Minibinder design against a DUF4142 domain protein

The target was a DUF4142 domain-containing protein from Pseudomonadota, possibly one domain of a longer chain.

Target sequence: MLNEGPQTPKPEEFAASMAESDGYELAAAQTGLAQSRHPQVRAFAQRMLTEHENSARTLRDAAKAAGLKPPNAHVGGDQSRFLASLQSLRGAEFDNEYGRQQMLALTSALTMARGYAAKGSDENLRRFAASSARIIDGHLQMARQLQQSLK

Starting 68-residue binder: MYTREDIEMALFFFASYDREFSSSDFNEDPVFEYPDDDSATVEFETDDGRLYRFTLTDDSISLERLDR

In silico complex, binder last:
């Protein structure tokens, strides 16, 4: 019976989702550094690369402390289509689509992290989620500024 | 202002993270209904009959199951 509404994910589900979020952000940032010549896009992508590498490591530590197999950052199935679309673009079209995807992806990740921080069942992952939410909120504000500069 | 394409992309980013559903819960392109002109709210049904309302704001998302 598939009548469940949205629920707080189980610890292992949350860890897997954050690993996918980090995996997407790392791949998108690497693409930005390979394909963009826009200084502000490249600066944003470098920041995202560095901070999501750290997030992926910290997530593995939190998952281990929670008694879970530490997840590896990776790109999920639906995200791979979004990455392929991004990777097909160059110049201003790439820059605009990257900024657009960042707004949408970061809003989604922020909502998930805040939800787990508030209602998650595992204390180690809740602490990770709370810390990640603050970082992602900062990334989202930077993405808004980037979007304005791209006009 | 979000376009329909923006809302649909955000939906599938969120679904990937929330794990409530995925693109595989739809055999064909989903039928999306947009109840408000300027809000980022969409309503849809999965192939197995689950009804949802998804709302996207500048910094948050809500997903609500509608069928009871």
């Amino acid at each position: 019976m598939l009548n469940e509404g949205p629920q707080t994910p189980k610890p292992e589900e949350f860890a897997a989702s954050m690993a996918e979020s980090d995996g997407y952000e790392l791949a998108a940032a690497q693409t930005g550094l390979a394909q963009s010549r826009h200084p502000q896009v490249r600066a944003f992508a470098q920041r995202m690369l560095t901070e999501h590498e750290n997030s992926a490591r910290t997530l593995r530590d939190a998952a281990k402390a929670a008694g879970l197999k530490p997840p590896n950052a990776h790109v999920g199935g639906d995200q791979s289509r979004f990455l392929a679309s991004l990777q097909s673009l160059r110049g201003a079209e790439f820059d605009n689509e990257y900024g657009r995807q960042q707004m949408l992806a970061l809003t989604s990740a922020l909502t998930m992290a805040r939800g787990y921080a508030a209602k998650g069942s595992d204390e180690n992952l809740r602490r990770f989620a709370a810390s990640s939410a603050r970082i992602i909120d900062g990334h989202l504000q930077m993405a808004r500024q980037l979007q304005q500069s791209l006009k | 202002m979000y376009t329909r394409e923006d809302i649909e992309m955000a939906l599938f980013f969120f679904a990937s993270y929330d794990r409530e559903f995925s693109s595989s819960d739809f055999n064909e392109d989903p039928v999306f209904e947009y109840p408000d002109d300027d809000s980022a709210t969409v309503e849809f049904e999965t192939d197995d009959g689950r009804l949802y309302r998804f709302t996207l704001t500048d910094d948050s998302i809500s997903l609500e199951r509608l069928d009871r």

The site was a mostly helical surface where the target's Phe82, Leu104 and Met112 lay among polar residues such as Ser17, Ser21, Ser108 and Thr111. The binder's first helix rested there, flanked by loops and strands. All structures and binding changes were computed, not measured. Each substitution was made in the template, the best design up to that point.

Round 1. E5W replaced a glutamate in the binder's first helix that grazed the target's Arg100. Per the run, it appeared to compromise predicted binding severely. Trp5 reached the target's Phe82, but the binder's Ile61 lost its hydrogen bond and packing with Thr111 of the target. The bulky ring may have shifted the binder's seating.

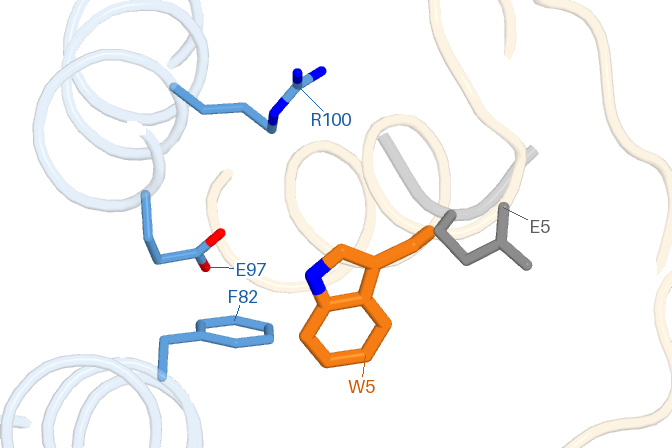
E5W near the target's Phe82, Glu97 and Arg100, with the old side chain gray, the new one orange and target residues blue. In every panel, a dashed line is a polar contact in that particular model; a bond that most other predictions lack is treated as absent in the text.

Round 2. I61V shortened a residue in the binder's fourth strand that touched the target's Thr107, Ser108 and Thr111. With it, the complex was predicted to be more stable, and it became the template. Val61 kept the packing and backbone hydrogen bond with Thr111 alone. A smaller nonpolar group probably fitted more easily against this helix.

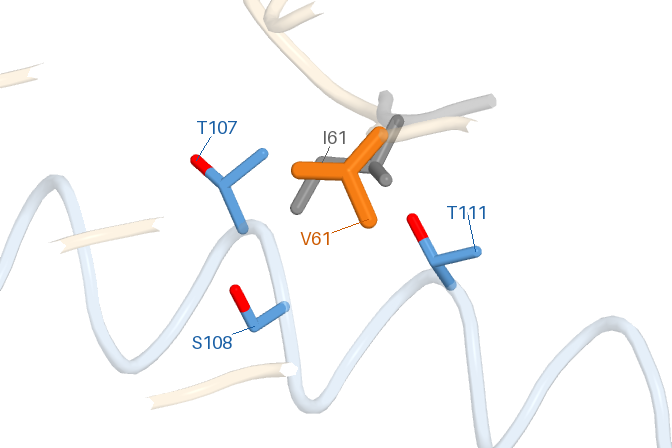
I61V with the target's Thr107, Ser108 and Thr111.

Round 3. M9F changed a first-helix methionine lying against the target's Phe82, Arg100, Gln101 and Leu104. Our calculations indicated that it disfavored complex formation. Phe9 traded Arg100 for Ala105, and the binder's Phe13 lost contact with the target's Leu104. Flexible methionine likely suited this space better than a rigid ring.

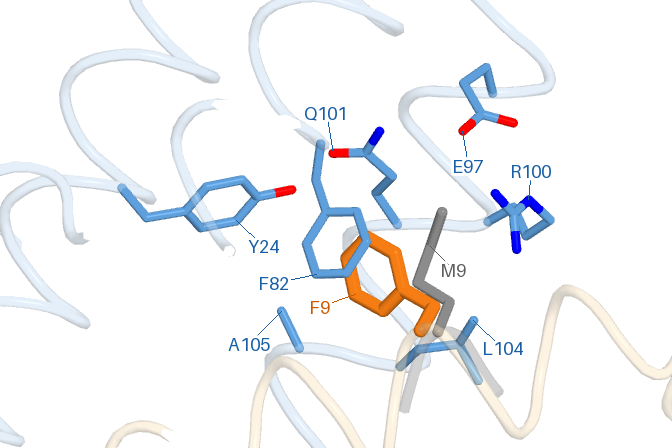
M9F with the target's Phe82, Arg100, Gln101, Leu104 and Ala105.

Round 4. R19P removed a binder loop arginine that touched the target's Ala16, hydrogen-bonded to Ser17 and formed a salt bridge with Glu20. Modeling suggested that the binder gained affinity, and the substitution was carried forward. Pro19 rested against the target's Pro9 and Glu13, while the binder's Tyr17 gained a hydrogen bond to the target's Ser21. Proline may have stiffened the loop enough to outweigh the lost salt bridge.

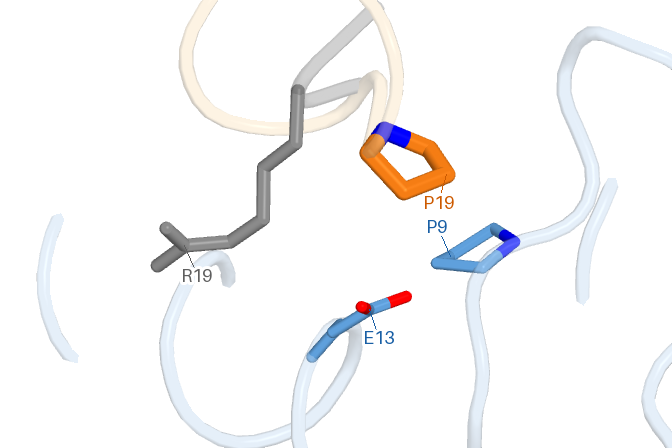
R19P with the target's Pro9 and Glu13, the old binder overlaid on the new pose.

Round 5. Y17F removed the hydroxyl from a first-helix tyrosine that contacted the target's Ser17, Ser21, Ser108, Ala109 and Met112 and hydrogen-bonded to Ser21. Predicted affinity was lowered relative to the template. Phe17 picked up the target's Met18 but lost Ser108 and the hydrogen bond, suggesting that this serine-lined spot preferred a ring with a polar tip.

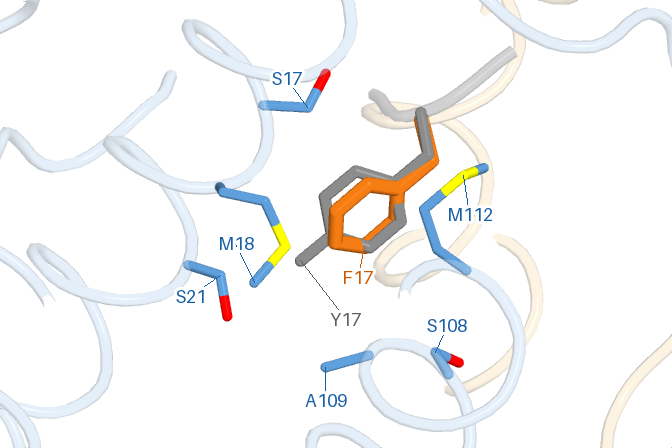
Y17F with the target's Ser17, Met18, Ser21, Ser108 and Met112.

Round 6. Y52W enlarged a residue in the binder's third strand that had no consistent target contact. The computed verdict was that binding worsened. Trp52 only brushed the target's Glu4, Gly5 and Pro6, and the contacts offered no clear explanation.

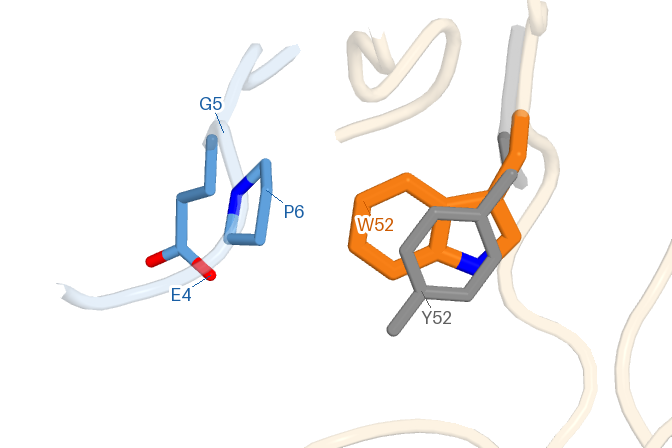
Y52W with the target's Glu4, Gly5 and Pro6.

Round 7. D18Y replaced a binder loop aspartate that lay just within reach of the target's Pro6, Gln7 and Met112. It appeared to boost predicted binding and joined the template. Tyr18 settled against the target's Pro6, Pro9 and Met112. The binder's Phe14 also reached Pro6, and its Glu20 hydrogen-bonded to the backbone of the target's Gln7. An aromatic ring probably covered this nonpolar patch better than a carboxylate could.

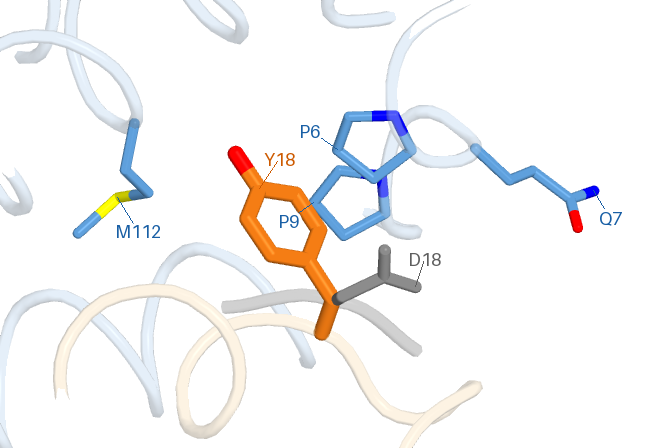
D18Y with the target's Pro6, Gln7, Pro9 and Met112.

Round 8. F12Y added a hydroxyl to a first-helix ring that leaned on the target's Phe82. The complex was expected to be about as stable as before, and the template stayed. Tyr12 kept the same contact, so the ring seemed sufficient.

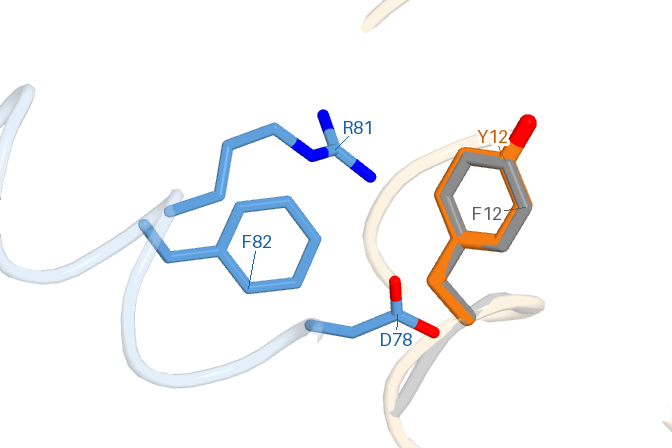
F12Y with the target's Asp78, Arg81 and Phe82.

Round 9. D59R reversed the charge of a binder loop residue loosely adjoining the target's Thr107, Leu110, Arg114, Leu140 and Arg144. Calculations indicated that it was roughly neutral toward complex formation, and it was not kept. Arg59 sat near the like-charged Arg144, but this peripheral position may have left room to avoid much repulsion.

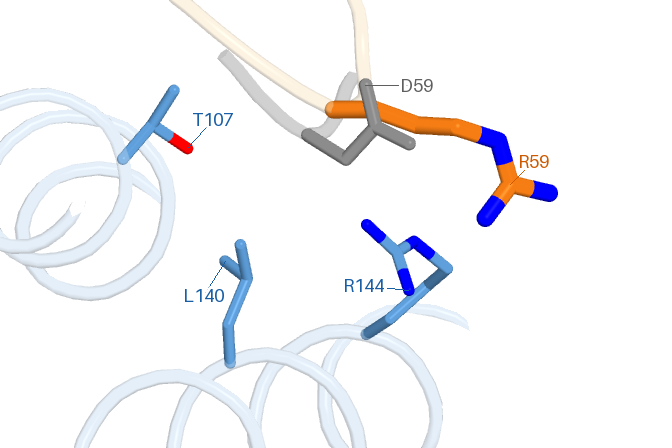
D59R with the target's Thr107, Leu140 and Arg144.

Round 10. Y17F was repeated in the template that now carried Tyr18. Here the binder's Tyr17 touched the target's Ser17, Ser21, Ser108 and Met112, with a backbone hydrogen bond to Ser17. Modeling suggested a large loss of affinity. Phe17 gained Met18 and Ala109 but left Ser21 and Ser108, and the binder's Phe14 and Glu20 lost contacts with the target's N-terminal loop. Although this template lacked the Ser21 hydrogen bond, the hydroxyl again seemed to help position the ring among the serines.

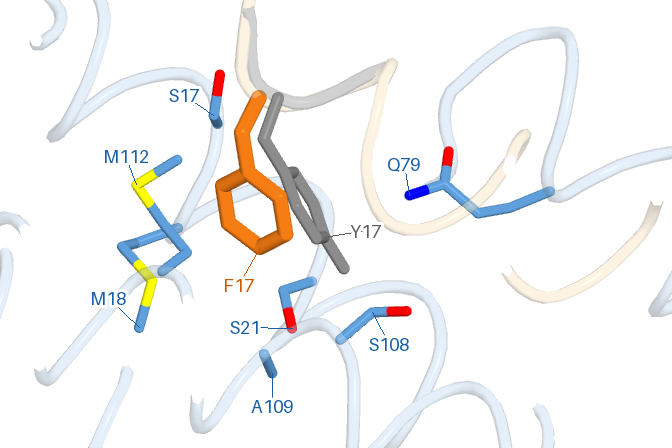
Y17F with the target's Ser17, Met18, Ser21, Ser108, Ala109 and Met112.

Round 11. F14Y added a hydroxyl to a first-helix ring surrounded by the target's Pro6, Ser108, Thr111 and Met112. Computed affinity fell below the template's. Tyr14 kept those partners, but the binder's Tyr18 lost contact with Met112 and its Val61 with Ser108. The hydroxyl may have crowded its neighbors.

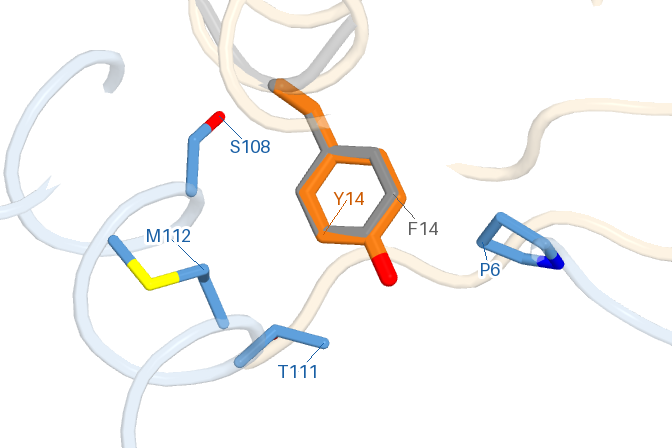
F14Y with the target's Pro6, Ser108, Thr111 and Met112.

Round 12. N27D put a charge on a binder loop residue with no lasting target contact. Predicted binding held steady, and the template was unchanged. Asp27 also stayed clear of the target, which likely explained the indifference.

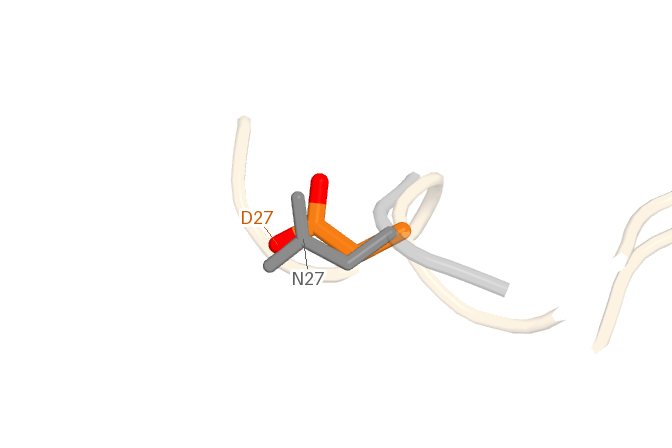
N27D, with no target residue close enough to be drawn.

Round 13. L63A trimmed a fourth-strand leucine that rested on the target's Pro6. It appeared to weaken predicted binding greatly. Ala63 only skimmed the target's Glu4, Gly5 and Pro6, and the binder's Phe14 lost contact with the target's Ser108, Thr111 and Met112. Leucine probably both covered Pro6 and braced that ring.

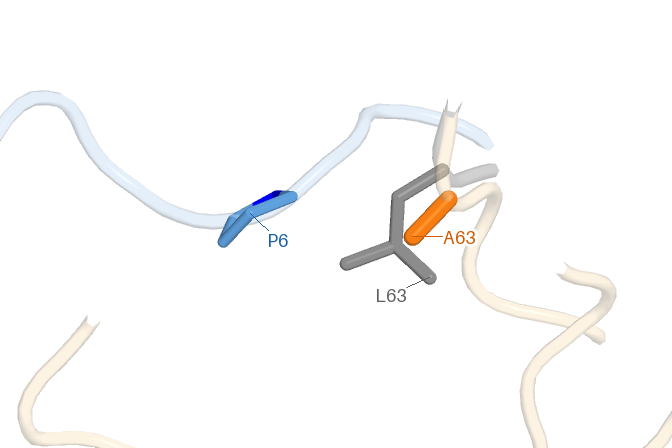
L63A with the target's Pro6.

Round 14. R68M replaced the binder's C-terminal arginine, which formed a salt bridge with the target's Glu4. The modeled complex was about as stable as before, and the substitution was dropped. Met68 made only glancing contact with the target's Leu2. A salt bridge between two chain ends presumably contributed little.

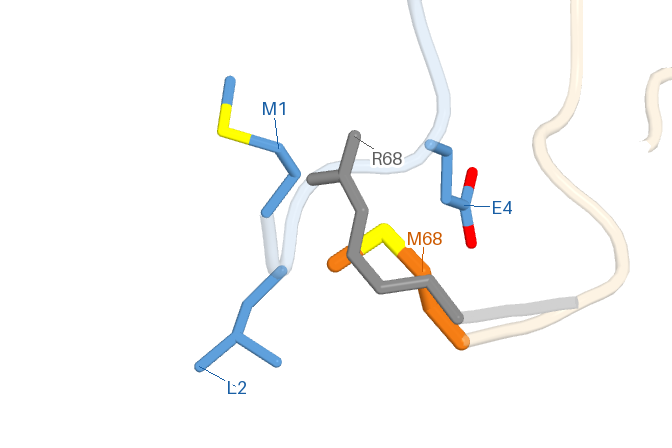
R68M with the target's Met1, Leu2 and Glu4.

Round 15. V61Q lengthened the binder's strand residue that touched the target's Ser108 and Thr111 and made a backbone hydrogen bond to Thr111. Our calculations indicated that it disfavored the complex. Gln61 touched Thr107 and hydrogen-bonded to Ser108 and the Leu104 backbone, but left Thr111. The binder's Ala10 also lost its backbone hydrogen bond to Ser108. As in round 2, a compact nonpolar side chain seemed the better fit.

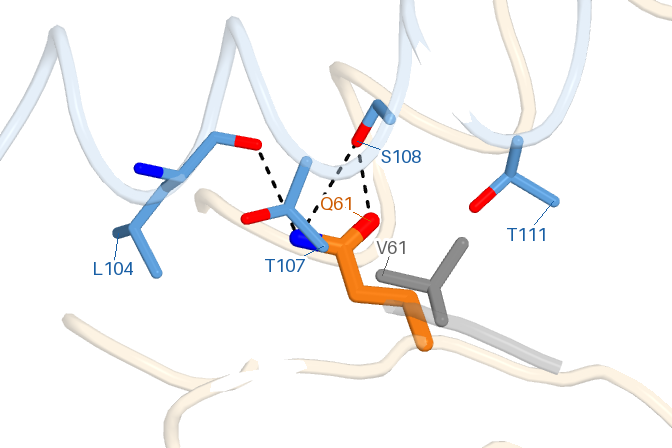
V61Q with the target's Leu104, Thr107, Ser108 and Thr111.

Round 16. L56K put a charge in place of a third-strand leucine that lay against the target's Leu104. Modeling suggested that the binder lost much of its affinity. Lys56 contacted the target's Thr107 instead, and the binder's Asp6 and Ala10 also lost Leu104. Lysine likely disrupted the hydrophobic cluster around that residue.

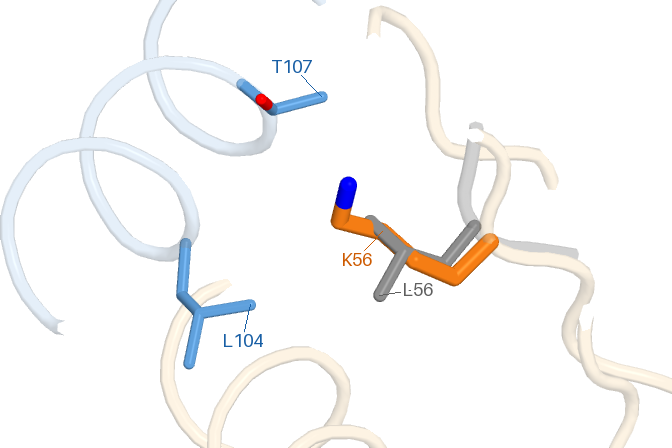
L56K with the target's Leu104 and Thr107.

The best design carried D18Y+R19P+I61V. It was predicted to bind far better than the starting binder, with a confidently modeled interface.

Final sequence: MYTREDIEMALFFFASYYPEFSSSDFNEDPVFEYPDDDSATVEFETDDGRLYRFTLTDDSVSLERLDR

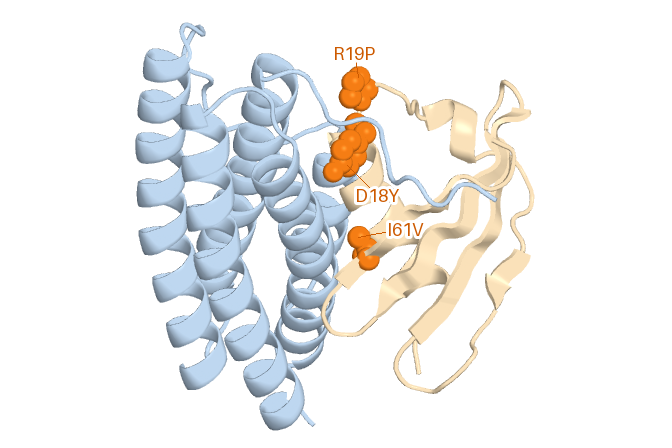
The final complex, with the target pale blue, the binder pale orange and side chains that differ from the start as orange spheres.

Overall, the predictions favored close-fitting, largely nonpolar coverage of two target patches. Around the target's Phe82 and Leu104, they favored a flexible Met9 and a hydrophobic Leu56 in the binder, with either ring acceptable at position 12. The binder's Asp6, Ala10 and Phe13 also contacted this region but were never varied. Around the target's Pro6, Pro9 and Met112, they favored the binder's Phe14, an aromatic Tyr18, a rigid Pro19 and a full-sized Leu63. The binder's Tyr17 did best with its hydroxyl among the target's serines, and a small Val61 suited the target's Thr111.

The predictions argued against extra bulk at binder positions 5, 9 and 52, added polarity at 14, 56 and 61, and trimming at 17 or 63. Charge changes at peripheral positions 27, 59 and 68 made little computed difference.